A lone aspartate supplies the only acidic side chain in this binding site, a patch made mostly of strands that also presents an arginine, a lysine and a histidine. The target is a DUF2642 domain-containing protein from Bacillaceae, and the binder is an antibody Fv. Every complex described here is a computed model, and every outcome is a prediction, not a measurement.

Target sequence: MVKVNPNSQPNVVFVSNVESYLYQQLMRLNGKHIAVQTTRSTLQGILTMLTPDHIVLDVSGTPFFIRNQQIVWVTQAL

Starting design: VH: QVQLQQPGTELVKPGASVKLSCKASGYTFTSSIMHWVKQRPGQGLEWIGHIFTRYGYTNYNEKFKRMATLTVDKSSSTAYMQLSSLTSEDSAVYYCARTSRINRRLRLYWGQGTSVTVSS VL: EIQMTQTTSSLSASLGDRVTISCRASQDIEDDLNWYQQKPDGTVKLLIYYASRLASGVPSRFSGSGSGTDYSLTISNLEQEDIATYFCQQDYGQPYTFGGGTKLEIK

Co-folded model of the target and the binder:
Amino acid sequence: MVKVNPNSQPNVVFVSNVESYLYQQLMRLNGKHIAVQTTRSTLQGILTMLTPDHIVLDVSGTPFFIRNQQIVWVTQAL
Amino acid sequence: QVQLQQPGTELVKPGASVKLSCKASGYTFTSSIMHWVKQRPGQGLEWIGHIFTRYGYTNYNEKFKRMATLTVDKSSSTAYMQLSSLTSEDSAVYYCARTSRINRRLRLYWGQGTSVTVSS
Amino acid sequence: EIQMTQTTSSLSASLGDRVTISCRASQDIEDDLNWYQQKPDGTVKLLIYYASRLASGVPSRFSGSGSGTDYSLTISNLEQEDIATYFCQQDYGQPYTFGGGTKLEIK
Repeated sequence: MVKVNPNSQPNVVFVSNVESYLYQQLMRLNGKHIAVQTTRSTLQGILTMLTPDHIVLDVSGTPFFIRNQQIVWVTQAL
Repeated sequence: QVQLQQPGTELVKPGASVKLSCKASGYTFTSSIMHWVKQRPGQGLEWIGHIFTRYGYTNYNEKFKRMATLTVDKSSSTAYMQLSSLTSEDSAVYYCARTSRINRRLRLYWGQGTSVTVSS
Repeated sequence: EIQMTQTTSSLSASLGDRVTISCRASQDIEDDLNWYQQKPDGTVKLLIYYASRLASGVPSRFSGSGSGTDYSLTISNLEQEDIATYFCQQDYGQPYTFGGGTKLEIK
């Protein structure tokens, strides 16, 4: 039997297990300067927002909305 | 010259609210992130949260989420933190601190702090 | 949330000494550790970021070391202006957290 905490409500997020692990790593990087390799190019900027299906990267003042499925790799700037 | 200007003191009654200001100058306000930090007398430092000054997106320490609200006014290059329902435990120095616009690692540059005293 | 522990709350040393201030994280923070100096007037200044990198304008007598969960700040050739409280701070994960501080006094 699953106990439900009366002071909280469960949030249901429909993600694959693989995308969930990447999403957790990206959550930790919110507010950090990162490099993102997309399927088409590499972008560098500040990670400003995450949603279940995309991230927002501020590239020199321009917001780039990058679908999570288009991300090949991410690294924190050295 | 880069500066974060904060009022020196605020005296507030229990149960009231206060809105603390942090006026930035000498850099591009919207290219940075503004952080807020609490220090109680004789105690350590606590991160309250931060605001992306270009977009208004916020992230809060859960501990402060119900009492602190971060906002910005881009036209005056001023960040604000509103603290509500104050108690004596909220008496503290509150710092604003900004990131460098080109920092690849987190590096905070602090204002002088505002001393808030909550007393009857 | 990640807890940062500075077990030494105050430290007394003589001018010219080498002192080491320790900081421990409750988990591996992958060198995402910064050191801040708070002068008695309340002024806060960045000393070290990313565990060992010296911030601009900071004298080279300050150095940082460590990895994983254990980190240290070393001050060589202690000077009068080094009277301050020193805080470690992790930025590996939100909420960002600080050590309790180590107050340095000159004998």

Numbering is sequential along each chain. Binder residues are marked VH or VL, and unmarked residues belong to the target.

In the starting model, CDR-H2 reaches the aspartate, Asp58, through a salt bridge from VH Arg54 and a hydrogen bond from VH Tyr55. CDR-H3 lies against His33 and the target's C-terminal end, while CDR-L3 meets Arg28, Asn30 and Lys32.

Q: What happens with VH Tyr55 to Asn, VL Asp91 to Tyr and VL Tyr96 to Asp?

A: Predicted affinity falls far below that of the start. VH Tyr55 rests on Thr48, Asp58 and Pro63, and VL Asp91 forms a salt bridge with Lys32. The variant cannot be placed reliably, so the loss of that ring and that charge is only a plausible cause.

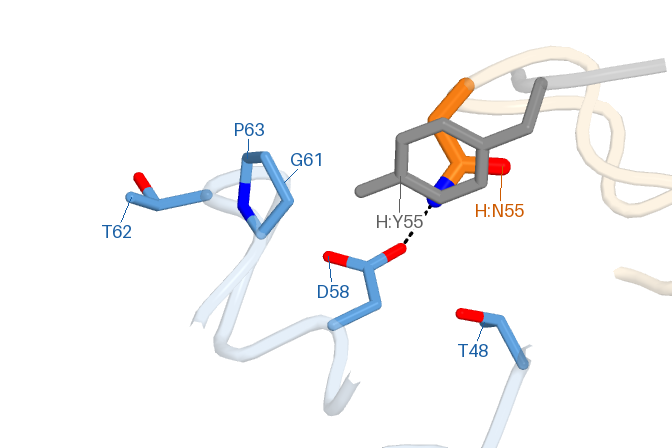
VH Tyr55 to Asn, with the old side chain in gray, the new in orange, and target residues including Thr48, Asp58 and Pro63 in blue. In every panel, a dashed line is a polar contact in that particular model; only those that persist from model to model count as bonds in the text.

Q: How about VH Arg54 to Tyr, VL Asp91 to Glu and VL Tyr96 to Asp?

A: This variant comes out far behind the start in the prediction. Tyrosine cannot reproduce the salt bridge from VH Arg54 to Asp58, and glutamate lengthens the acid that pairs with Lys32. Either may matter, but the new contacts are uncertain.

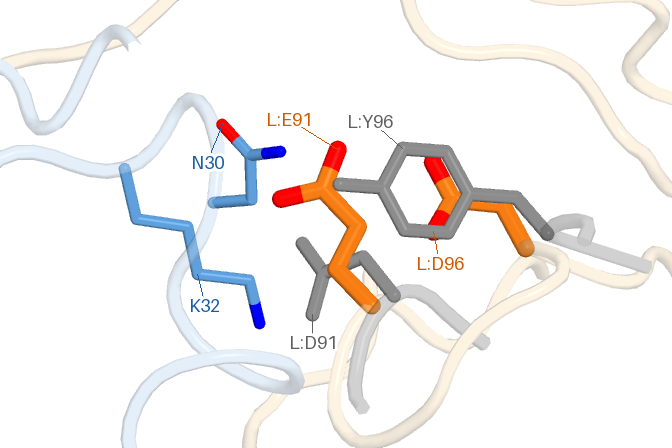
VL Asp91 to Glu and VL Tyr96 to Asp, near Asn30 and Lys32.

Q: What follows from VH Arg54 to Phe with VH Arg105 to Val?

A: A much weaker binder is expected. Both arginines engage the target, VH Arg54 at Asp58 and Gly61, and VH Arg105 at Gln76 and the Ala77 backbone. Nonpolar side chains presumably forfeit their polar bonds, though no dependable arrangement emerges to show it.

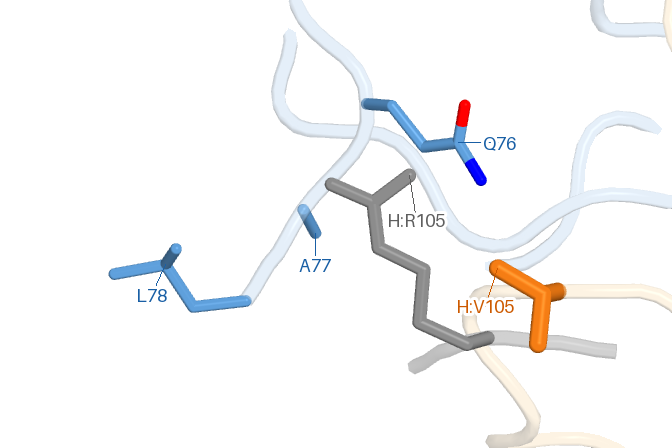
VH Arg105 to Val, beside Gln76, Ala77 and Leu78.

Q: What do VH Ile33 to Ser, VH Asn103 to Pro and VH Arg104 to Lys do?

A: Predicted affinity falls. In the start, VH Ile33 lies against Gly31, and VH Arg104 hydrogen-bonds to His33 and Gln44. Serine offers less surface, lysine has fewer bonding options, and proline restricts the loop, but the model is too uncertain to separate these effects.

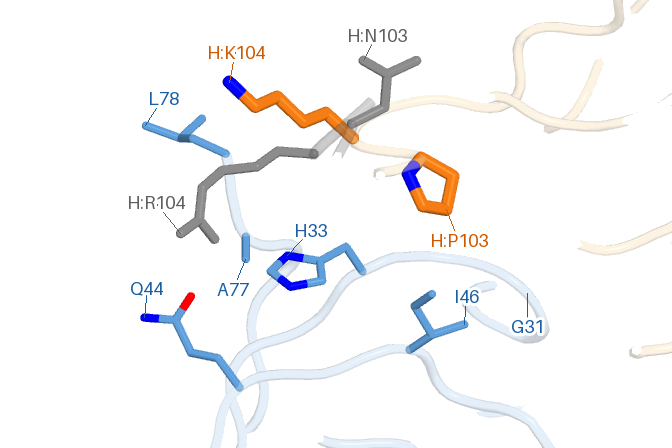
VH Arg104 to Lys and VH Asn103 to Pro, with His33, Gln44, Ala77 and Leu78.

Q: How does VH Leu108 to Glu with VL Asp32 to Glu fare?

A: It comes out ahead in the prediction and becomes the best design so far. VL Asp32 only grazes Arg28 and Gln76, whereas glutamate, one methylene longer, forms salt bridges with Arg28 and Lys32 and a hydrogen bond with Gln76. Extra reach is the likely benefit, although VH Glu108, which stays off the target, may contribute indirectly. Elsewhere, VL Tyr50 settles on Leu78, VL Tyr96 takes over from VL Gln94 at the Asn30 backbone, and CDR-H3 gives up some contact with Gln44 and Gln76.

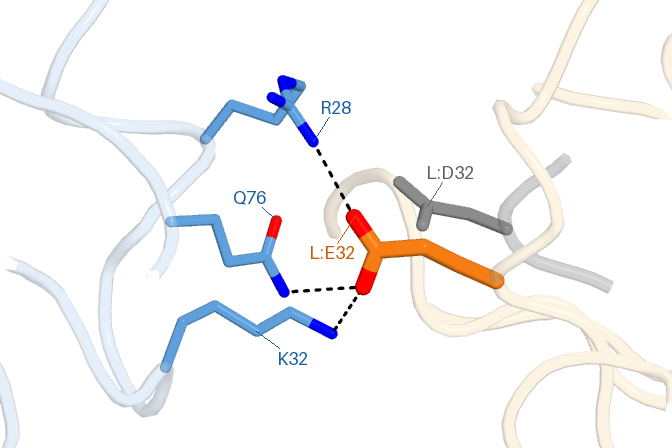
VL Asp32 to Glu, among Arg28, Lys32 and Gln76.

Q: On that background, what comes of VH Tyr55 to Phe, VH Arg101 to Gly and VL Tyr50 to Ser?

A: Predicted affinity drops steeply. Phenylalanine has no hydroxyl to offer Asp58, and the other mutations remove the side chains lying against His33 and Leu78. With no trustworthy placement for the variant, none of these losses can be singled out.

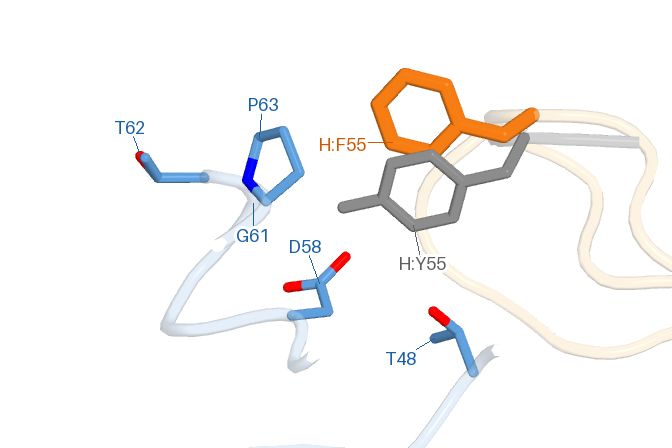
VH Tyr55 to Phe, overlaid on the earlier pose near Thr48, Asp58 and Pro63.

Q: What about VH Ile33 to Gln, VH Ile102 to Arg and VH Asn103 to Gly?

A: This variant is expected to be a stronger binder, and all three mutations are carried forward. VH Gln33 keeps the contact with Gly31 and adds a hydrogen bond to its backbone. VH Gly103 bonds to His33 through its own backbone, perhaps because glycine lets the loop bend closer, while VH Arg102 only brushes that histidine. VH Arg101 now reaches Lys32 and the Gly31 backbone. Such gains seem to outweigh the loss of the VL Asp91 salt bridge and the VL Tyr50 contact.

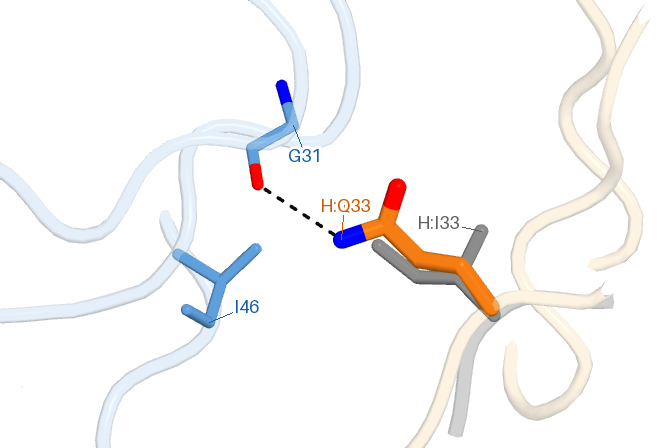
VH Ile33 to Gln, next to Gly31 and Ile46.

Q: What is the effect of VH Tyr55 to Asp, VH Arg104 to Gly and VL Glu32 to Gly?

A: The prediction puts it far behind the best design so far. Its position on the target is unresolved, but an acid beside Asp58 would probably be repelled. The glycines also remove the side chains that touch Gln76 and pair with Lys32.

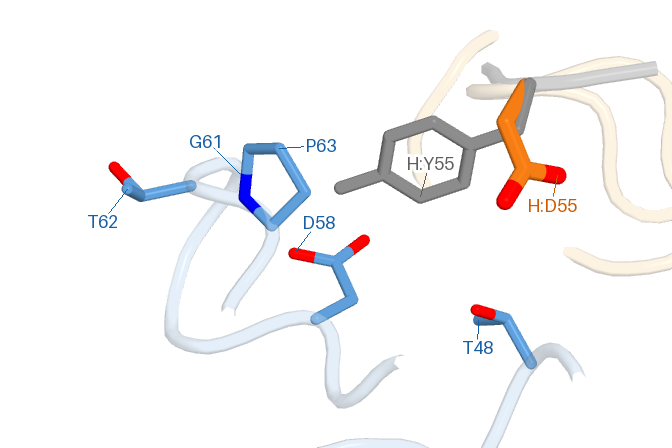
VH Tyr55 to Asp, overlaid on the earlier pose near Thr48, Asp58 and Pro63.

Q: And VH Tyr55 to Asn, VH Asn59 to Ser and VH Arg104 to Leu?

A: A weaker binder is expected. VH Asn55 hardly reaches Thr48 and leaves Asp58 and Pro63, while VH Ser59 loses a hydrogen bond to Asn30. VH Leu104 adds contact with Leu78 and a backbone bond to Ala77, apparently too little to compensate.

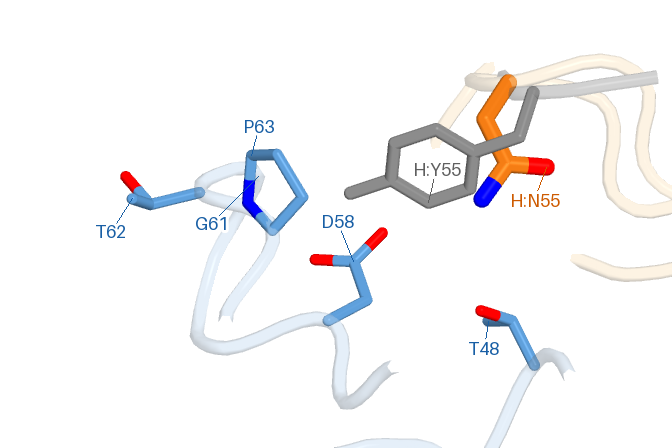
VH Tyr55 to Asn, with Thr48, Asp58 and Pro63.

Q: Where do VH Arg102 to Pro, VH Arg104 to Asn and VL Asp91 to Ser lead?

A: Predicted affinity declines. VH Asn104 trades contact with Gln76 for a hydrogen bond to His33, and VL Ser91 keeps the backbone bond to Lys32. However, VH Arg101 lets go of Gly31 and Lys32, and VH Asn59 of Asn30, possibly because the altered CDR-H3 shifts the fit.

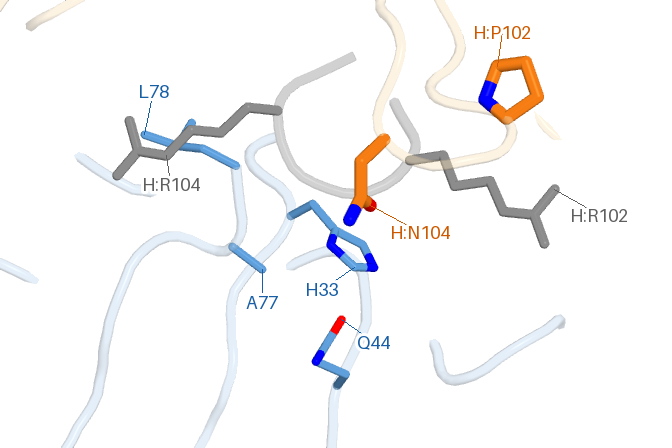
VH Arg104 to Asn and VH Arg102 to Pro near His33 and Gln44, with the old binder overlaid on the new pose.

Q: What happens with VH Phe52 to Leu and VL Tyr96 to Phe?

A: The pair comes out far behind in the prediction. VH Phe52 covers Gly31 and Thr48, and VL Tyr96 hydrogen-bonds to the Asn30 backbone. These mild-looking mutations remove a flat ring and a hydroxyl, either of which could matter, but the variant's own contacts cannot be established.

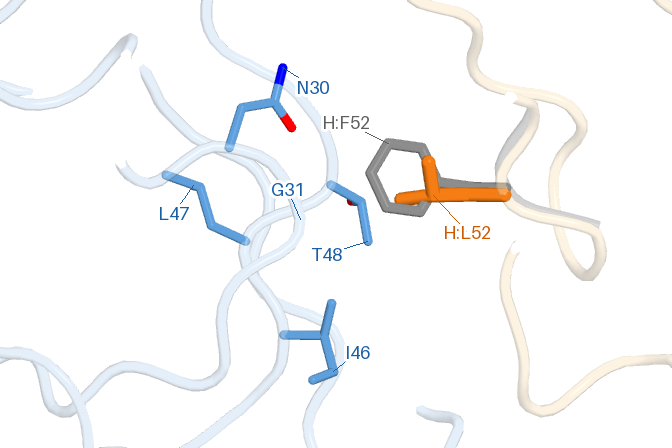
VH Phe52 to Leu, overlaid on the earlier pose near Gly31 and Thr48.

Q: What if VH Phe52 to Leu comes with VH Arg102 to Tyr and VL Tyr92 to Trp?

A: Predicted affinity falls sharply. VH Leu52 holds Thr48 but not Gly31, and nearby VH Tyr55 loses its bond to Asp58 while VH Tyr57 leaves Val56. The new rings do rest on His33 and Arg28, so a loosened CDR-H2 is a reasonable suspect.

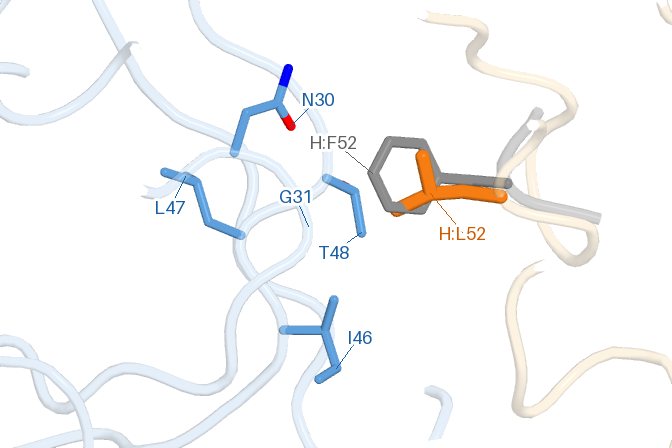
VH Phe52 to Leu, with Gly31, Ile46 and Thr48.

Q: How do VH Gln33 to Met, VH Thr53 to Pro and VL Ala55 to Asp fare?

A: Predicted affinity rises, making this the best design so far. The contacts do not readily explain it: VH Met33 gives up the bond to Gly31, the other two positions have no lasting target contact, and VH Asn59 and VH Arg101 lose hydrogen bonds. VH Phe52 does shift from Gly31 to Asp58, and the adjacent proline may steady CDR-H2, but that is conjecture.

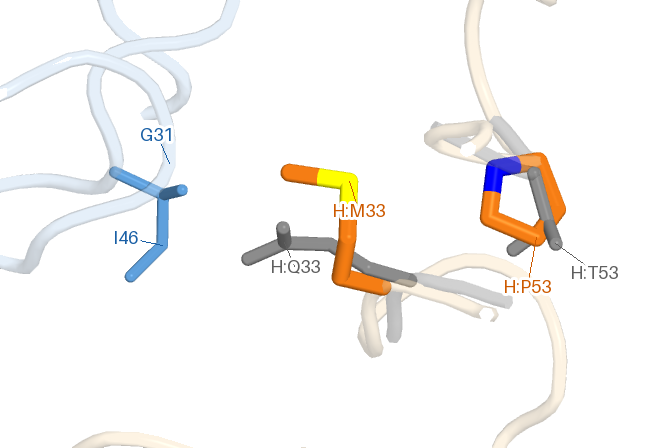
VH Gln33 to Met and VH Thr53 to Pro, with Gly31 and Ile46.

Q: From there, what do VH Tyr55 to Thr, VH Gly103 to Asn and VL Tyr92 to Asn do?

A: They are expected to give a far weaker binder. VH Thr55 loses all the tyrosine's contacts, and VH Asn103 lacks the backbone bond to His33. VL Asn92 hydrogen-bonds to Arg28, but VL Glu32 no longer pairs with that arginine, so the cost may be spread across both chains.

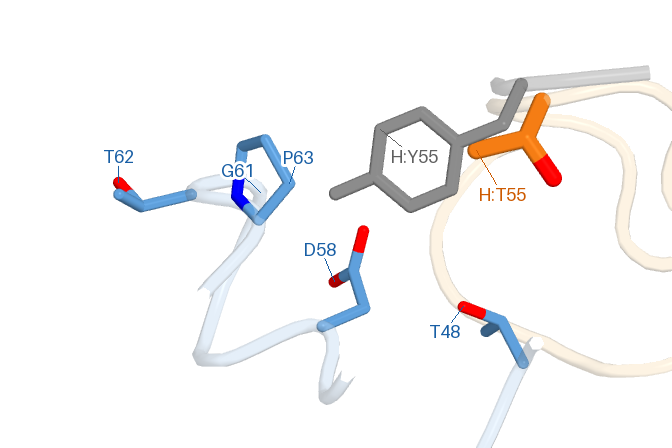
VH Tyr55 to Thr, with Thr48, Asp58 and Pro63.

Q: What comes of VH Phe52 to Trp, VL Glu32 to Gln and VL Tyr92 to Leu?

A: The variant trails in the prediction. VH Trp52 keeps Thr48 but exchanges Asp58 for Ile46, and VL Leu92 still leans on Arg28. Neutral VL Gln32 offers just a hydrogen bond to Lys32 in place of the salt bridges, a probable cost even though VL Glu30 picks up Arg28.

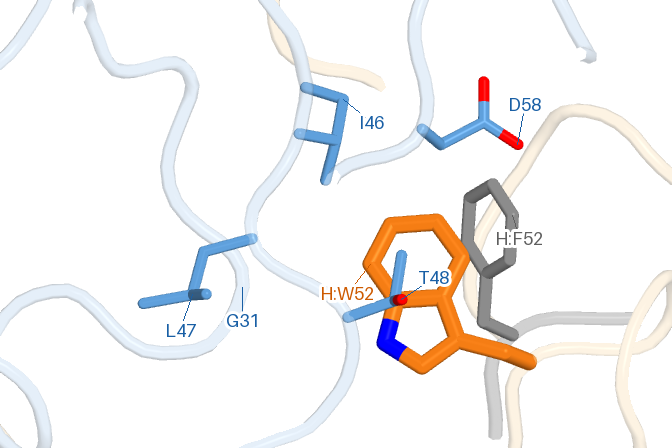
VH Phe52 to Trp, among Ile46, Thr48 and Asp58.

Q: How about VH Arg54 to Phe, VH Tyr55 to Phe and VL Tyr92 to Phe?

A: Predicted affinity is much lower. The VH mutations strip away both the charge and the hydroxyl facing Asp58, which would leave a carboxylate against nonpolar rings. This is an inference, since the variant finds no convincing position on the target.

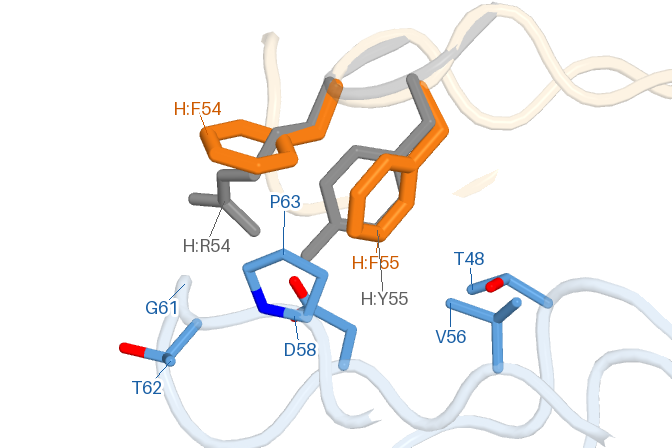
VH Tyr55 to Phe and VH Arg54 to Phe, overlaid on the earlier pose near Asp58, Gly61 and Pro63.

Q: What follows from VH His50 to Leu, VH Phe52 to Met and VH Tyr55 to Trp?

A: A much weaker binder is predicted. VH Leu50 loses a faint touch on Gly31, VH Met52 keeps only Thr48, and VH Trp55 only Pro63. Neither of the last two reaches Asp58, suggesting that hydrophobic bulk alone does not satisfy this patch.

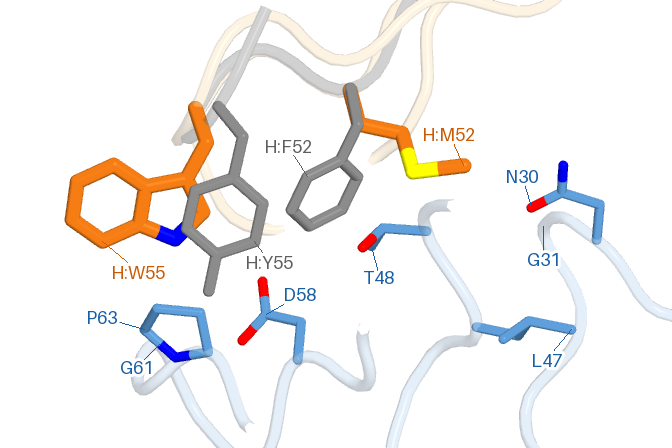
VH Tyr55 to Trp and VH Phe52 to Met, with Thr48, Asp58 and Pro63.

Q: What is the effect of VH Phe52 to Tyr with VH Tyr55 to Asn?

A: It comes out far behind in the prediction. VH Tyr52 gains a hydrogen bond to Asp58, and VH Asn55 makes one to Thr48. These apparently cannot replace the VH Tyr55 ring lying across Thr48, Asp58 and Pro63.

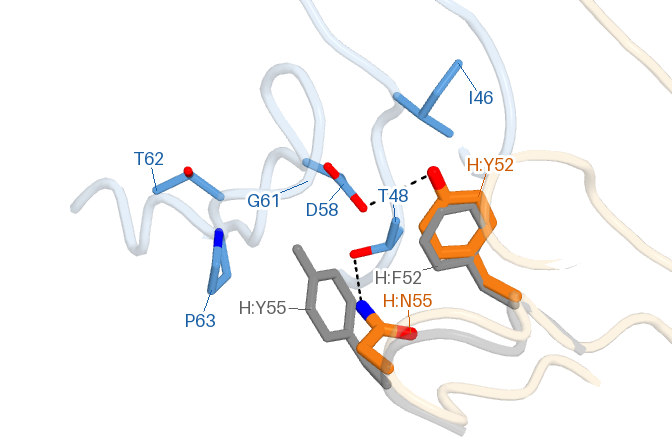
VH Tyr55 to Asn and VH Phe52 to Tyr, with Thr48, Asp58 and Pro63.

The best design overall carries VH Ile33 to Met (by way of Gln), VH Thr53 to Pro, VH Ile102 to Arg, VH Asn103 to Gly, VH Leu108 to Glu, VL Asp32 to Glu and VL Ala55 to Asp. It comes out far ahead of the start in the prediction, and its interface is modelled with moderate confidence.

Final design: VH: QVQLQQPGTELVKPGASVKLSCKASGYTFTSSMMHWVKQRPGQGLEWIGHIFPRYGYTNYNEKFKRMATLTVDKSSSTAYMQLSSLTSEDSAVYYCARTSRRGRRLREYWGQGTSVTVSS VL: EIQMTQTTSSLSASLGDRVTISCRASQDIEDELNWYQQKPDGTVKLLIYYASRLDSGVPSRFSGSGSGTDYSLTISNLEQEDIATYFCQQDYGQPYTFGGGTKLEIK

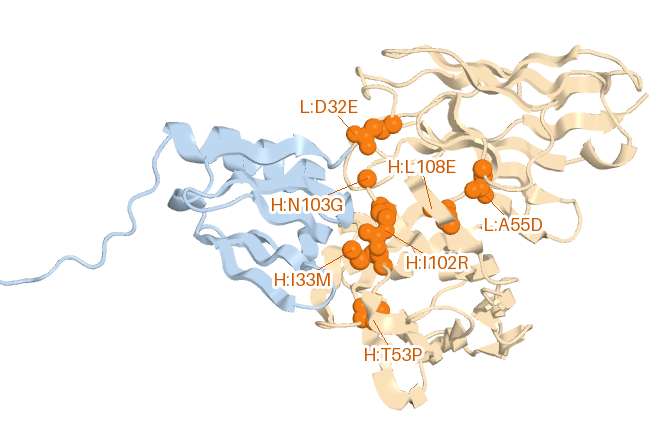
The whole final complex, with the target in pale blue, the binder in pale orange and the side chains that differ from the start as orange spheres.

The predictions favor a binder that surrounds Asp58 with both polar partners and rings: a positive VH Arg54, a VH Tyr55 that packs and hydrogen-bonds at once, and VH Phe52 alongside. VH Tyr57 extends this aromatic cover over Thr48, Met49 and Val56. At Arg28 and Lys32 they favor an acid long enough to reach both, VL Glu32, supported by the ring of VL Tyr92 and the backbone of VL Asp91. Near His33 they favor the small, flexible VH Gly103, while VH Arg101 lies against Lys32 despite their like charges.

Because the mutations always come in groups, each of these preferences is inferred. Still, every variant that replaces VH Phe52, VH Arg54 or VH Tyr55, or removes the charge of VL Glu32, falls behind in the prediction. The models therefore argue against shrinking or enlarging those rings, facing Asp58 with an acid or with only nonpolar groups, and neutralizing the partner of Arg28 and Lys32.